Designing an antibody against a bacterial helix-turn-helix transcriptional regulator

Target sequence: MKLAEYLKKHNLTHEEFAEKIQVSRPLVTRLLNKTRNPSAHLMKLIEDVTDGEVTMQDLFNPDSPSRLKSKQKKKTEKP

Starting Fv, with heavy chain (HC) and light chain (LC) each numbered sequentially: VH: EVQLVESGGGLVQPGGSLRLSCAASGFTFSSYSMHWVRQAPGKGLEWVGAIRLSDGYINYADSVKGRFTISADTSKNTAYLQMNSLRAEDTAVYYCARFNFLGGILGLDYWGQGTLVTVSS VL: DIQMTQSPSSLSASVGDRVTITCRASQVVSILFAWYQQKPGKAPKLLIYARTKLQSGVPSRFSGSGSGTDFTLTISSLQPEDFATYYCQQSWSTPYTFGQGTKVEIK

The predicted pose of the binder on its target:
């Protein structure tokens, strides 16, 4: 299933999910907005943490302008 | 070879302070999370808190919030646990441990040998 | 907070016995579940990670199983070096709680 569907099904916030995969909350938001494809390592980690409910294929968008930024925007953490 | 060495334990009176150090070697320190786990004499393991070294995100157990502060100096490959307002129930062996979320491991894969903190009048 | 409840709290067994230890989580923790072994006077050692996977250097007589909220550590043929205390831990959400431990003693 798509990551957004998983988070809704399990009543998880972006921040709660970011903690499980050891990333920043803004990175989870970018995954959901499909503005970046995650690394293969991150896709595998998400697949494992979700017990296969969210697959690497569910996370990959071949039409995306495709990478996670090496610099995350400095926080102000935002809803 | 991965090594973690805790130091700074000792005897302290209630209300006192200690700073523990966890010196790390043999791995890229900033790529992991460092956890503090304590064990009271004859008791089980209790998670105290952690710092994610990639971005400095910190969490604490409720039992220590407001009294303990976790920090790190990546230039020295060292994590710290500042313990203030110590209580008798804080008496324990304090371990630091590396949380590995890289390479498919999801757990505390290396531990130091611990340092004893005794809080007693 | 997620409570981790181990059973039994202690057991006595002979060399060669099959030993089973259980851990129940108060909510689902997915693969963010591990088993640790601790011998007297020593630091804990990672035994099983991601519910079922053996850490490097851990003998194959150890296995982990379970899903949802119920998890099991099995030692298929107990050896003298396996007399220790065993802890489960979840890392699904902070605080990353441990079970209270299971002491395995020689009969």
């Amino acid at each position: 299933m798509k990551l957004a569907e998983y988070l809704k099904k399990h009543n998880l916030t972006h921040e709660e999910f970011a903690e499980k995969i050891q990333v920043s909350r803004p990175l989870v938001t970018r995954l959901l907005n499909k503005t970046r494809n995650p690394s293969a390592h991150l896709m595998k980690l998400i697949e494992d943490v979700t017990d296969g409910e969210v697959t690497m294929q569910d996370l990959f968008n071949p039409d995306s302008p495709s990478r996670l930024k090496s610099k995350q925007k400095k926080k102000t953490e935002k809803p | 070879e991965v090594q973690l060495v805790e130091s700074g334990g000792g005897l302290v009176q209630p209300g006192g302070s200690l700073r523990l150090s966890c010196a790390a070697s043999g791995f890229t320190f900033s790529s992991y999370s460092m956890h503090w786990v304590r064990q009271a004499p004859g008791k089980g393991l209790e998670w105290v808190g952690a710092i994610r070294l990639s971005d400095g995100y910190i969490n604490y157990a409720d039992s220590v919030k407001g009294r303990f502060t976790i920090s790190a100096d990546t230039s020295k490959n060292t994590a710290y646990l500042q313990m203030n307002s110590l209580r008798a129930e804080d008496t324990a062996v304090y371990y630091c441990a590396r949380f590995n979320f890289l390479g498919g491991i999801l757990g505390l894969d290396y531990w130091g040998q611990g340092t004893l903190v005794t809080v007693s009048s | 907070d997620i409570q981790m409840t181990q059973s039994p709290s202690s057991l006595s067994a002979s060399v060669g016995d099959r030993v089973t230890i259980t851990c129940r989580a108060s909510q689902v923790v997915s693969i963010l579940f591990a088993w640790y072994q601790q011998k007297p006077g020593k630091a804990p050692k990672l035994l099983i990670y991601a519910r079922t996977k053996l850490q490097s250097g851990v003998p194959s007589r150890f296995s982990g199983s379970g899903s949802g909220t119920d998890f099991t550590l099995t030692i298929s043929s107990l050896q003298p070096e396996d007399f220790a205390t065993y802890y489960c831990q979840q890392s699904w959400s902070t605080p990353y709680t441990f079970g209270q431990g299971t002491k395995v003693e020689i009969k």

Every structure here is computed, and every outcome is a prediction drawn from the modelled interface rather than a measurement.

Variant 1. The template, meaning the best design so far, is initially the starting Fv. In CDR-H3, HC Leu102 has no steady target contact, while HC Leu106 packs against target Leu45. What happens with HC L102D and L106Y together? Prediction: The variant ranks about level with the template, which stays. HC Asp102 only grazes target His41. HC Tyr106 keeps the Leu45 packing and adds a hydrogen bond to target Asp48. That bond may be worth little, or the other mutation may offset it.

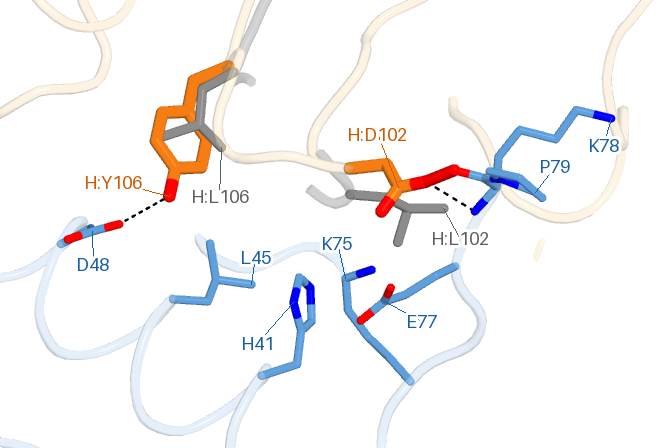
HC L102D and L106Y near target His41, Leu45 and Asp48, with old side chains gray, new ones orange and target residues blue. Throughout, dashed lines are the polar contacts of just the one model drawn; some don't hold up in repeat predictions, and the text doesn't count them.

Variant 2. In CDR-L3, LC Trp92 packs against target Lys20 and Val49, and its backbone hydrogen-bonds to Lys20. LC Tyr96 lightly touches target Glu19 and Gln22. How does LC W92Y with Y96Q compare? Prediction: It ranks far worse, with no reliable placement on the target. Each mutation shrinks an aromatic side chain, so lost packing is a plausible cause, but their effects cannot be separated.

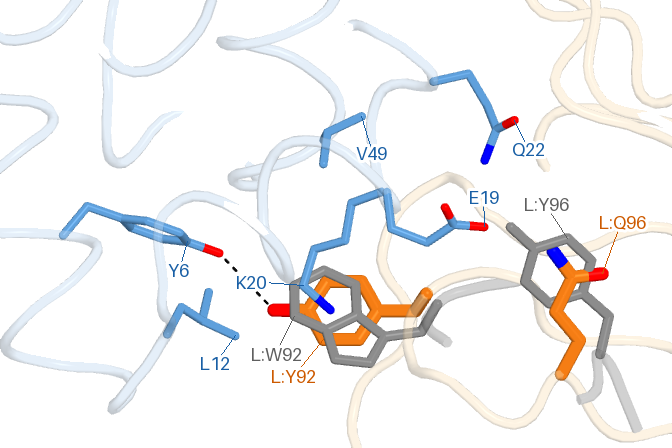
LC W92Y and Y96Q with target Glu19, Lys20, Gln22 and Val49.

Variant 3. LC Ser30, in CDR-L1, rests against target Val49 and hydrogen-bonds to its backbone and to target Asp51. What does LC S30P do? Prediction: The design ranks worse. LC Pro30 just brushes Val49, and LC Leu32 loses its own packing on that residue. Proline cannot donate a hydrogen bond and restricts the backbone, so it may disturb the fit of the surrounding loop.

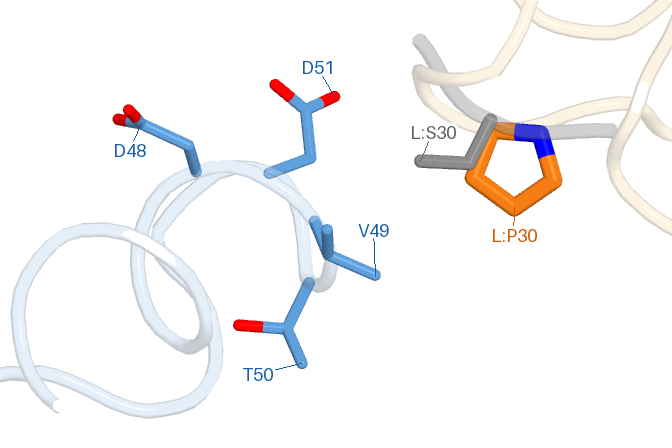
LC S30P beside target Asp48, Val49, Thr50 and Asp51.

Variant 4. Further along CDR-L1, LC Leu32 lies against target Lys20 and Val49. What is the effect of LC L32G? Prediction: This variant ranks far worse, and the model cannot settle on a bound arrangement. Leucine offers a nonpolar surface to valine and to the hydrocarbon stem of lysine. Glycine probably leaves a gap there, and it may also loosen the loop.

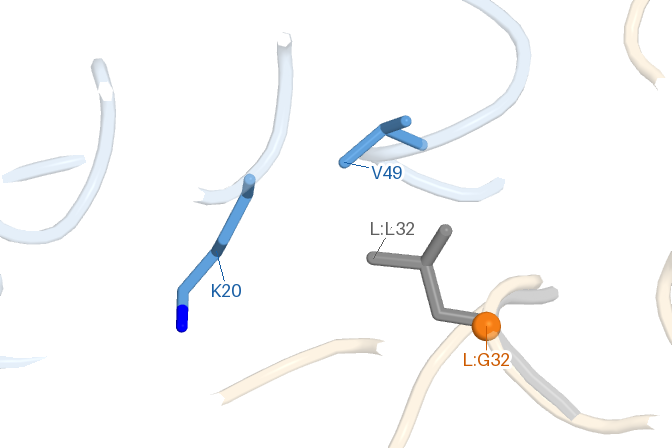
LC L32G laid onto the template's pose, with target Lys20 and Val49.

Variant 5. The template still has LC Ser30, with its contacts to target Val49 and Asp51. How does LC S30G fare? Prediction: Glycine ranks worse than serine. LC Gly30 keeps no steady contact with the target. Since glycine frees the backbone where proline constrains it, their shared lack of serine's small polar side chain is the simplest explanation.

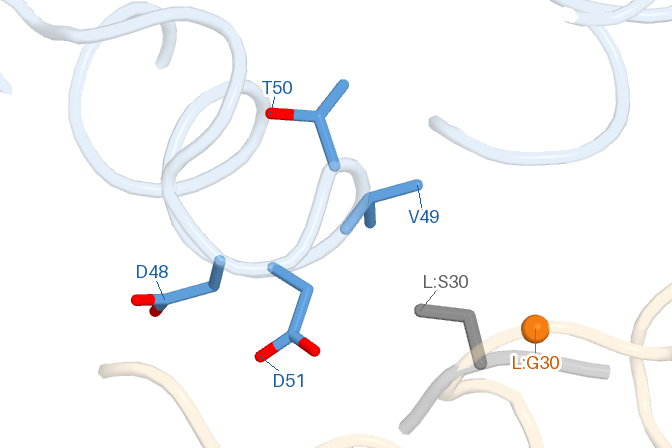
LC S30G near target Asp48, Val49, Thr50 and Asp51.

Variant 6. HC Phe101, in CDR-H3, packs against target Gln22. What follows from HC F101L? Prediction: The mutant ranks worse. HC Leu101 touches target Ile21 and Leu45 as well as Gln22, and new packing joins HC Leu106 to target Val49, LC Ile31 to target Asp51, and LC Trp92 to target Leu12. Meanwhile LC Ser30 loses its hydrogen bonds and LC Ile31 leaves target Asp48. These mixed changes do not clearly explain the result, though a flat ring may suit the glutamine amide better than a branched chain does.

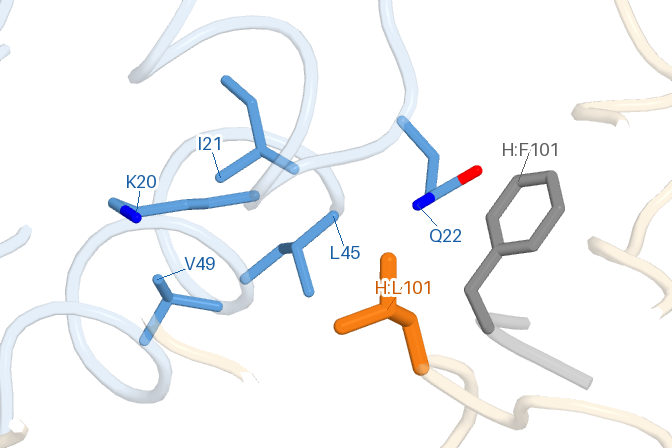
HC F101L among target Ile21, Gln22, Leu45 and Val49.

Variant 7. LC Ser30 hydrogen-bonds to the target's Val49 backbone and to acidic Asp51. Where does LC S30K, with its positive charge, leave the design? Prediction: Again it ranks worse. LC Lys30 reaches target Glu53 for a salt bridge, but serine's contacts disappear, and HC Leu106 comes away from target Leu45. A salt bridge on a long, flexible side chain seems a poor exchange for serine's close fit.

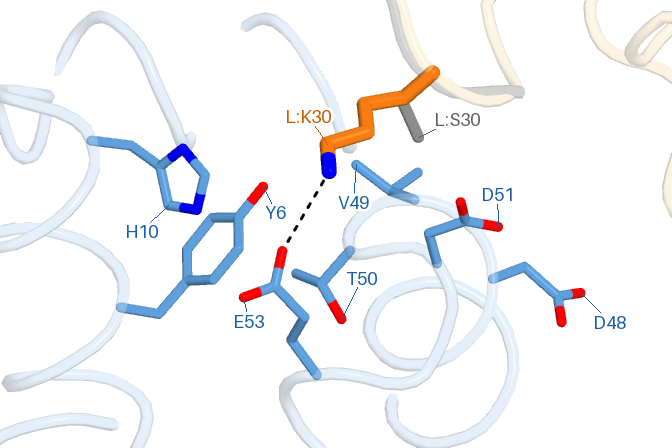
LC S30K with target Val49, Asp51 and Glu53.

Variant 8. In CDR-L3, LC Ser93 grazes target Lys20, and LC Tyr96 sits in light contact with target Glu19 and Gln22. What comes of pairing LC S93W with Y96H? Prediction: The pair ranks far worse and yields no trustworthy pose. This variant alone cannot assign the loss to either mutation. However, variant 2 also replaces LC Tyr96, which hints that this tyrosine matters more than its light contacts suggest.

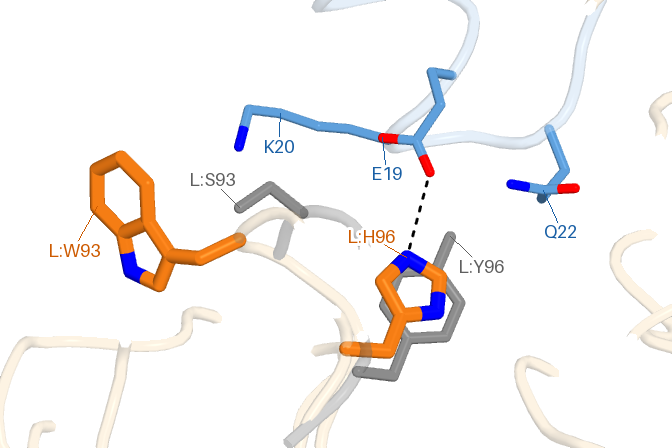
LC S93W and Y96H near target Glu19, Lys20 and Gln22.

Variant 9. LC Arg51, in CDR-L2, forms a salt bridge with target Asp51. How does the design respond to LC R51V? Prediction: It ranks far worse, and its position on the target becomes uncertain. Valine has neither the reach nor the charge to pair with aspartate, so this salt bridge probably helps anchor the light chain.

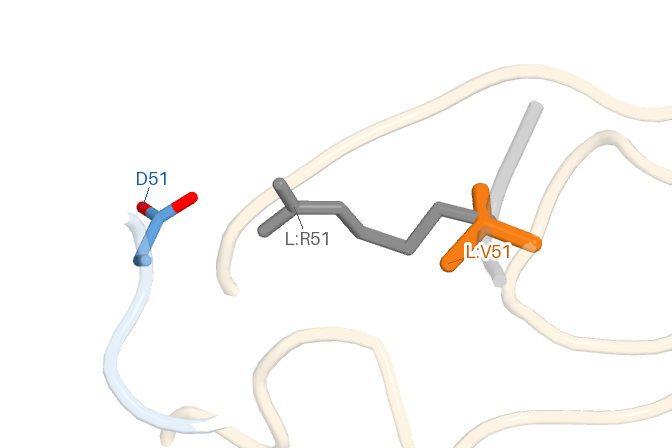
LC R51V opposite target Asp51.

Variant 10. Neither HC Phe99 nor HC Leu102, both in CDR-H3, touches the target steadily. What do HC F99Y and L102F do together? Prediction: The variant ranks better and becomes the template, carrying both mutations forward. HC Tyr99 packs against target Gln22, and HC Phe102 against target His41. Aromatic rings suit flat amide and imidazole groups, which may explain the gain, though neither mutation can be credited alone. HC Leu106 moves from target Leu45 to Val49, LC Ile31 picks up target Asp51, and LC Trp92 reaches target Leu12. LC Ser30 loses its hydrogen bonds, so these appear dispensable in this setting.

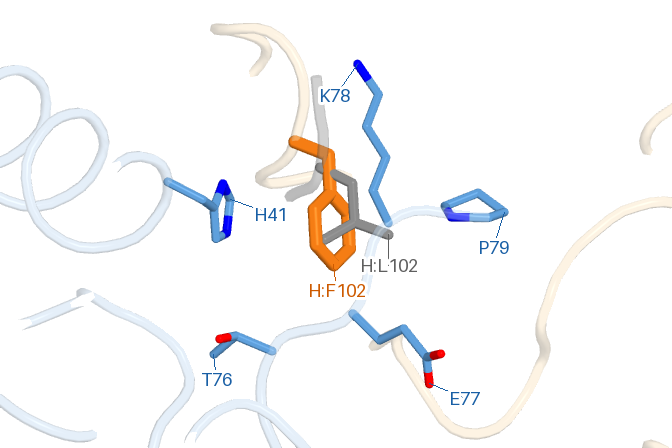
HC L102F with target His41 and residues Thr76 to Pro79.

Variant 11. LC Ile31, in CDR-L1, now packs against target Val49 and Asp51. What difference does LC I31V make? Prediction: Valine ranks better and joins the template. LC Val31 keeps the Val49 contact but no longer presses on Asp51, and a hydrogen bond from LC Tyr96 to target Glu19 is lost. The contacts offer no clear reason for the gain. Possibly the shorter nonpolar side chain leaves more room around the charged aspartate.

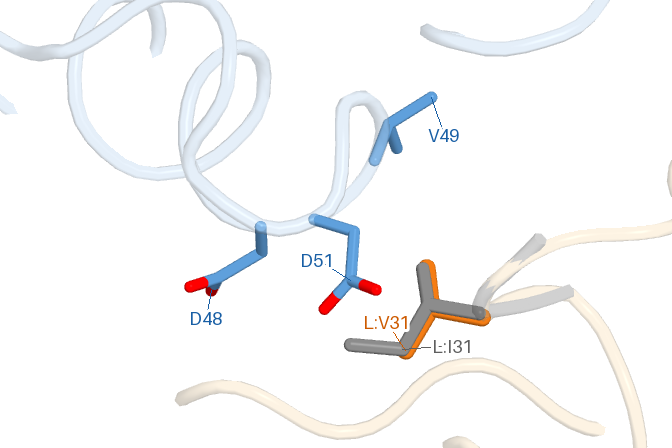
LC I31V beside target Asp48, Val49 and Asp51.

Variant 12. HC Gly104, in CDR-H3, makes only glancing contact with target Asp48. How does HC G104D compare? Prediction: It ranks worse, and the template is kept. HC Asp104 forms a salt bridge with target Lys44, but it also sits close to the like charge of Asp48, and the antibody shifts on the target. Repulsion may contribute, as may adding any side chain where the loop has glycine.

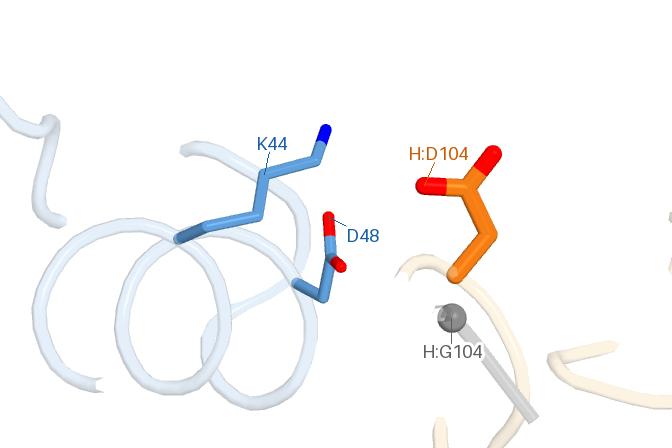
HC G104D with target Lys44 and Asp48.

Variant 13. LC Ser93 still makes only slight contact with target Lys20. What does LC S93W do by itself? Prediction: The design ranks better, and the mutation is carried forward. LC Trp93 packs against target Leu12 and Glu16, its broad ring probably covering surface that serine cannot reach. Target Glu19 gains a salt bridge with HC Arg52 and a hydrogen bond with LC Tyr96, while losing its bond to HC Asn59. LC Trp92 gives up target Leu12 and packs against target Val49, which LC Leu32 leaves. The result points toward Y96H as the trouble in variant 8, although the templates differ.

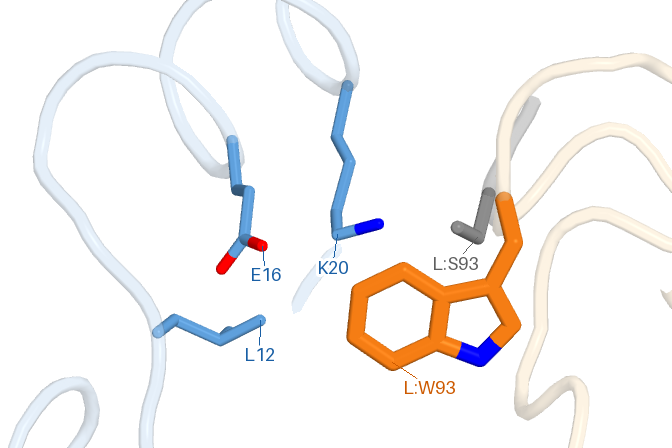
LC S93W with target Leu12, Glu16 and Lys20.

Variant 14. HC Gly104 remains just within reach of target Asp48. What is the outcome of HC G104A, which adds a methyl group? Prediction: Alanine ranks far worse. HC Ala104 still only skims Asp48, while LC Trp93 loses its packing on target Glu16. Such small contact changes do not account for so large a drop. Because both neutral and acidic replacements rank worse, the loop may need a backbone shape or tight clearance that glycine allows.

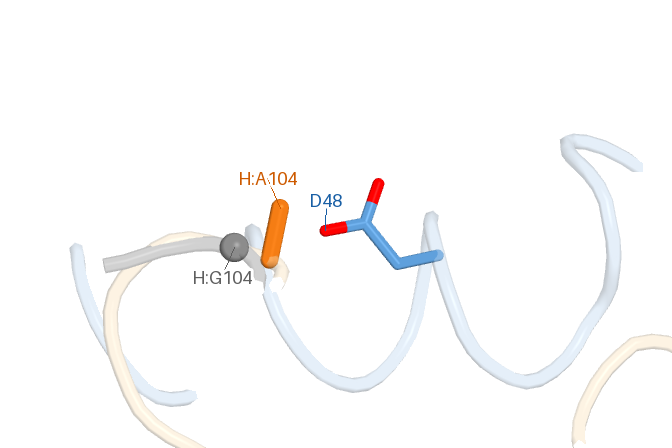
HC G104A next to target Asp48.

Variant 15. HC Ser33, in CDR-H1, hydrogen-bonds to target Gln22, which HC Ser54 in CDR-H2 touches lightly. How do HC S33E and S54K fare together? Prediction: The combination ranks far worse, with no dependable model of the complex, so the template stands. Long, charged side chains may crowd Gln22 and disrupt the serine's hydrogen bond, but either mutation could be responsible.

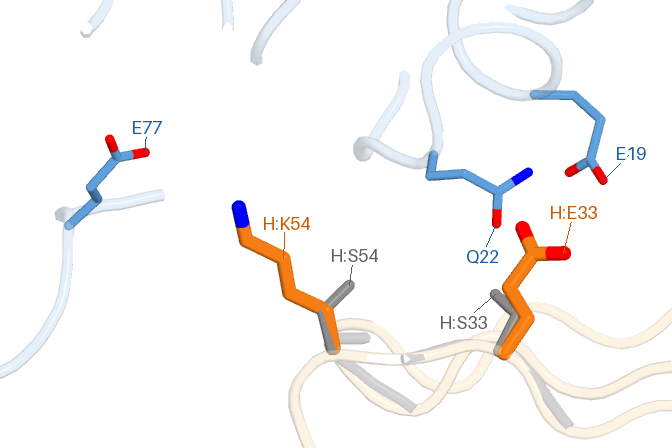
HC S33E and S54K laid onto the template's pose, with target Glu19, Gln22 and Glu77.

The best design overall is variant 13, which carries HC F99Y and L102F with LC I31V and S93W. It ranks far better than the starting Fv, and its interface is predicted with confidence.

Final sequence: VH: EVQLVESGGGLVQPGGSLRLSCAASGFTFSSYSMHWVRQAPGKGLEWVGAIRLSDGYINYADSVKGRFTISADTSKNTAYLQMNSLRAEDTAVYYCARYNFFGGILGLDYWGQGTLVTVSS VL: DIQMTQSPSSLSASVGDRVTITCRASQVVSVLFAWYQQKPGKAPKLLIYARTKLQSGVPSRFSGSGSGTDFTLTISSLQPEDFATYYCQQSWWTPYTFGQGTKVEIK

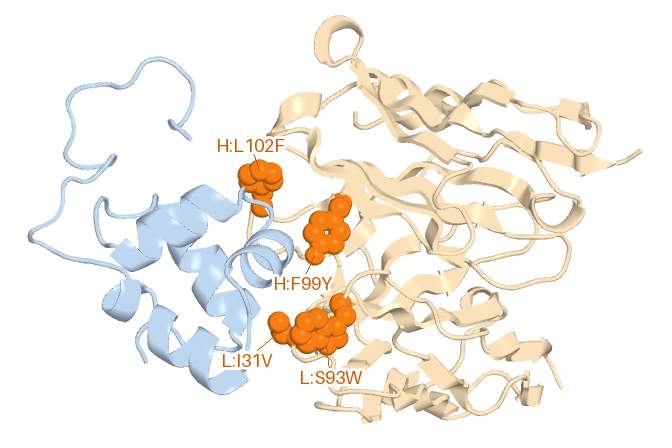
The whole final complex, with the target pale blue, the antibody pale orange and side chains that differ from the start as orange spheres.

For this target, the predictions favor aromatic and nonpolar packing supported by well-placed polar contacts. Target Gln22 takes the rings of HC Tyr99 and Phe101 and a hydrogen bond from the small HC Ser33, while target His41 meets HC Phe102. Target Lys20 and Val49 form a patch covered by LC Val31, Leu32 and Trp92 together with HC Leu106. Beside it, target Leu12 and Glu16 suit a large ring at LC Trp93.

The acidic sites pair with arginine and hydroxyl groups. LC Arg51 meets target Asp51, HC Arg52 and LC Tyr96 meet target Glu19, and HC Tyr57 hydrogen-bonds to target Glu15. Only Arg51 among these is tested by a single mutation.

The predictions also favor keeping HC Gly104 and LC Ser30, although neither has a prominent contact in the final model. They argue against stripping the side chain from LC Leu32, removing the charge of LC Arg51 or trading HC Phe101 for leucine. On the evidence of paired mutations only, they also discourage shrinking the CDR-L3 aromatics or placing long, charged side chains around target Gln22. A new salt bridge is not enough to make a variant rank better when it disturbs the existing fit.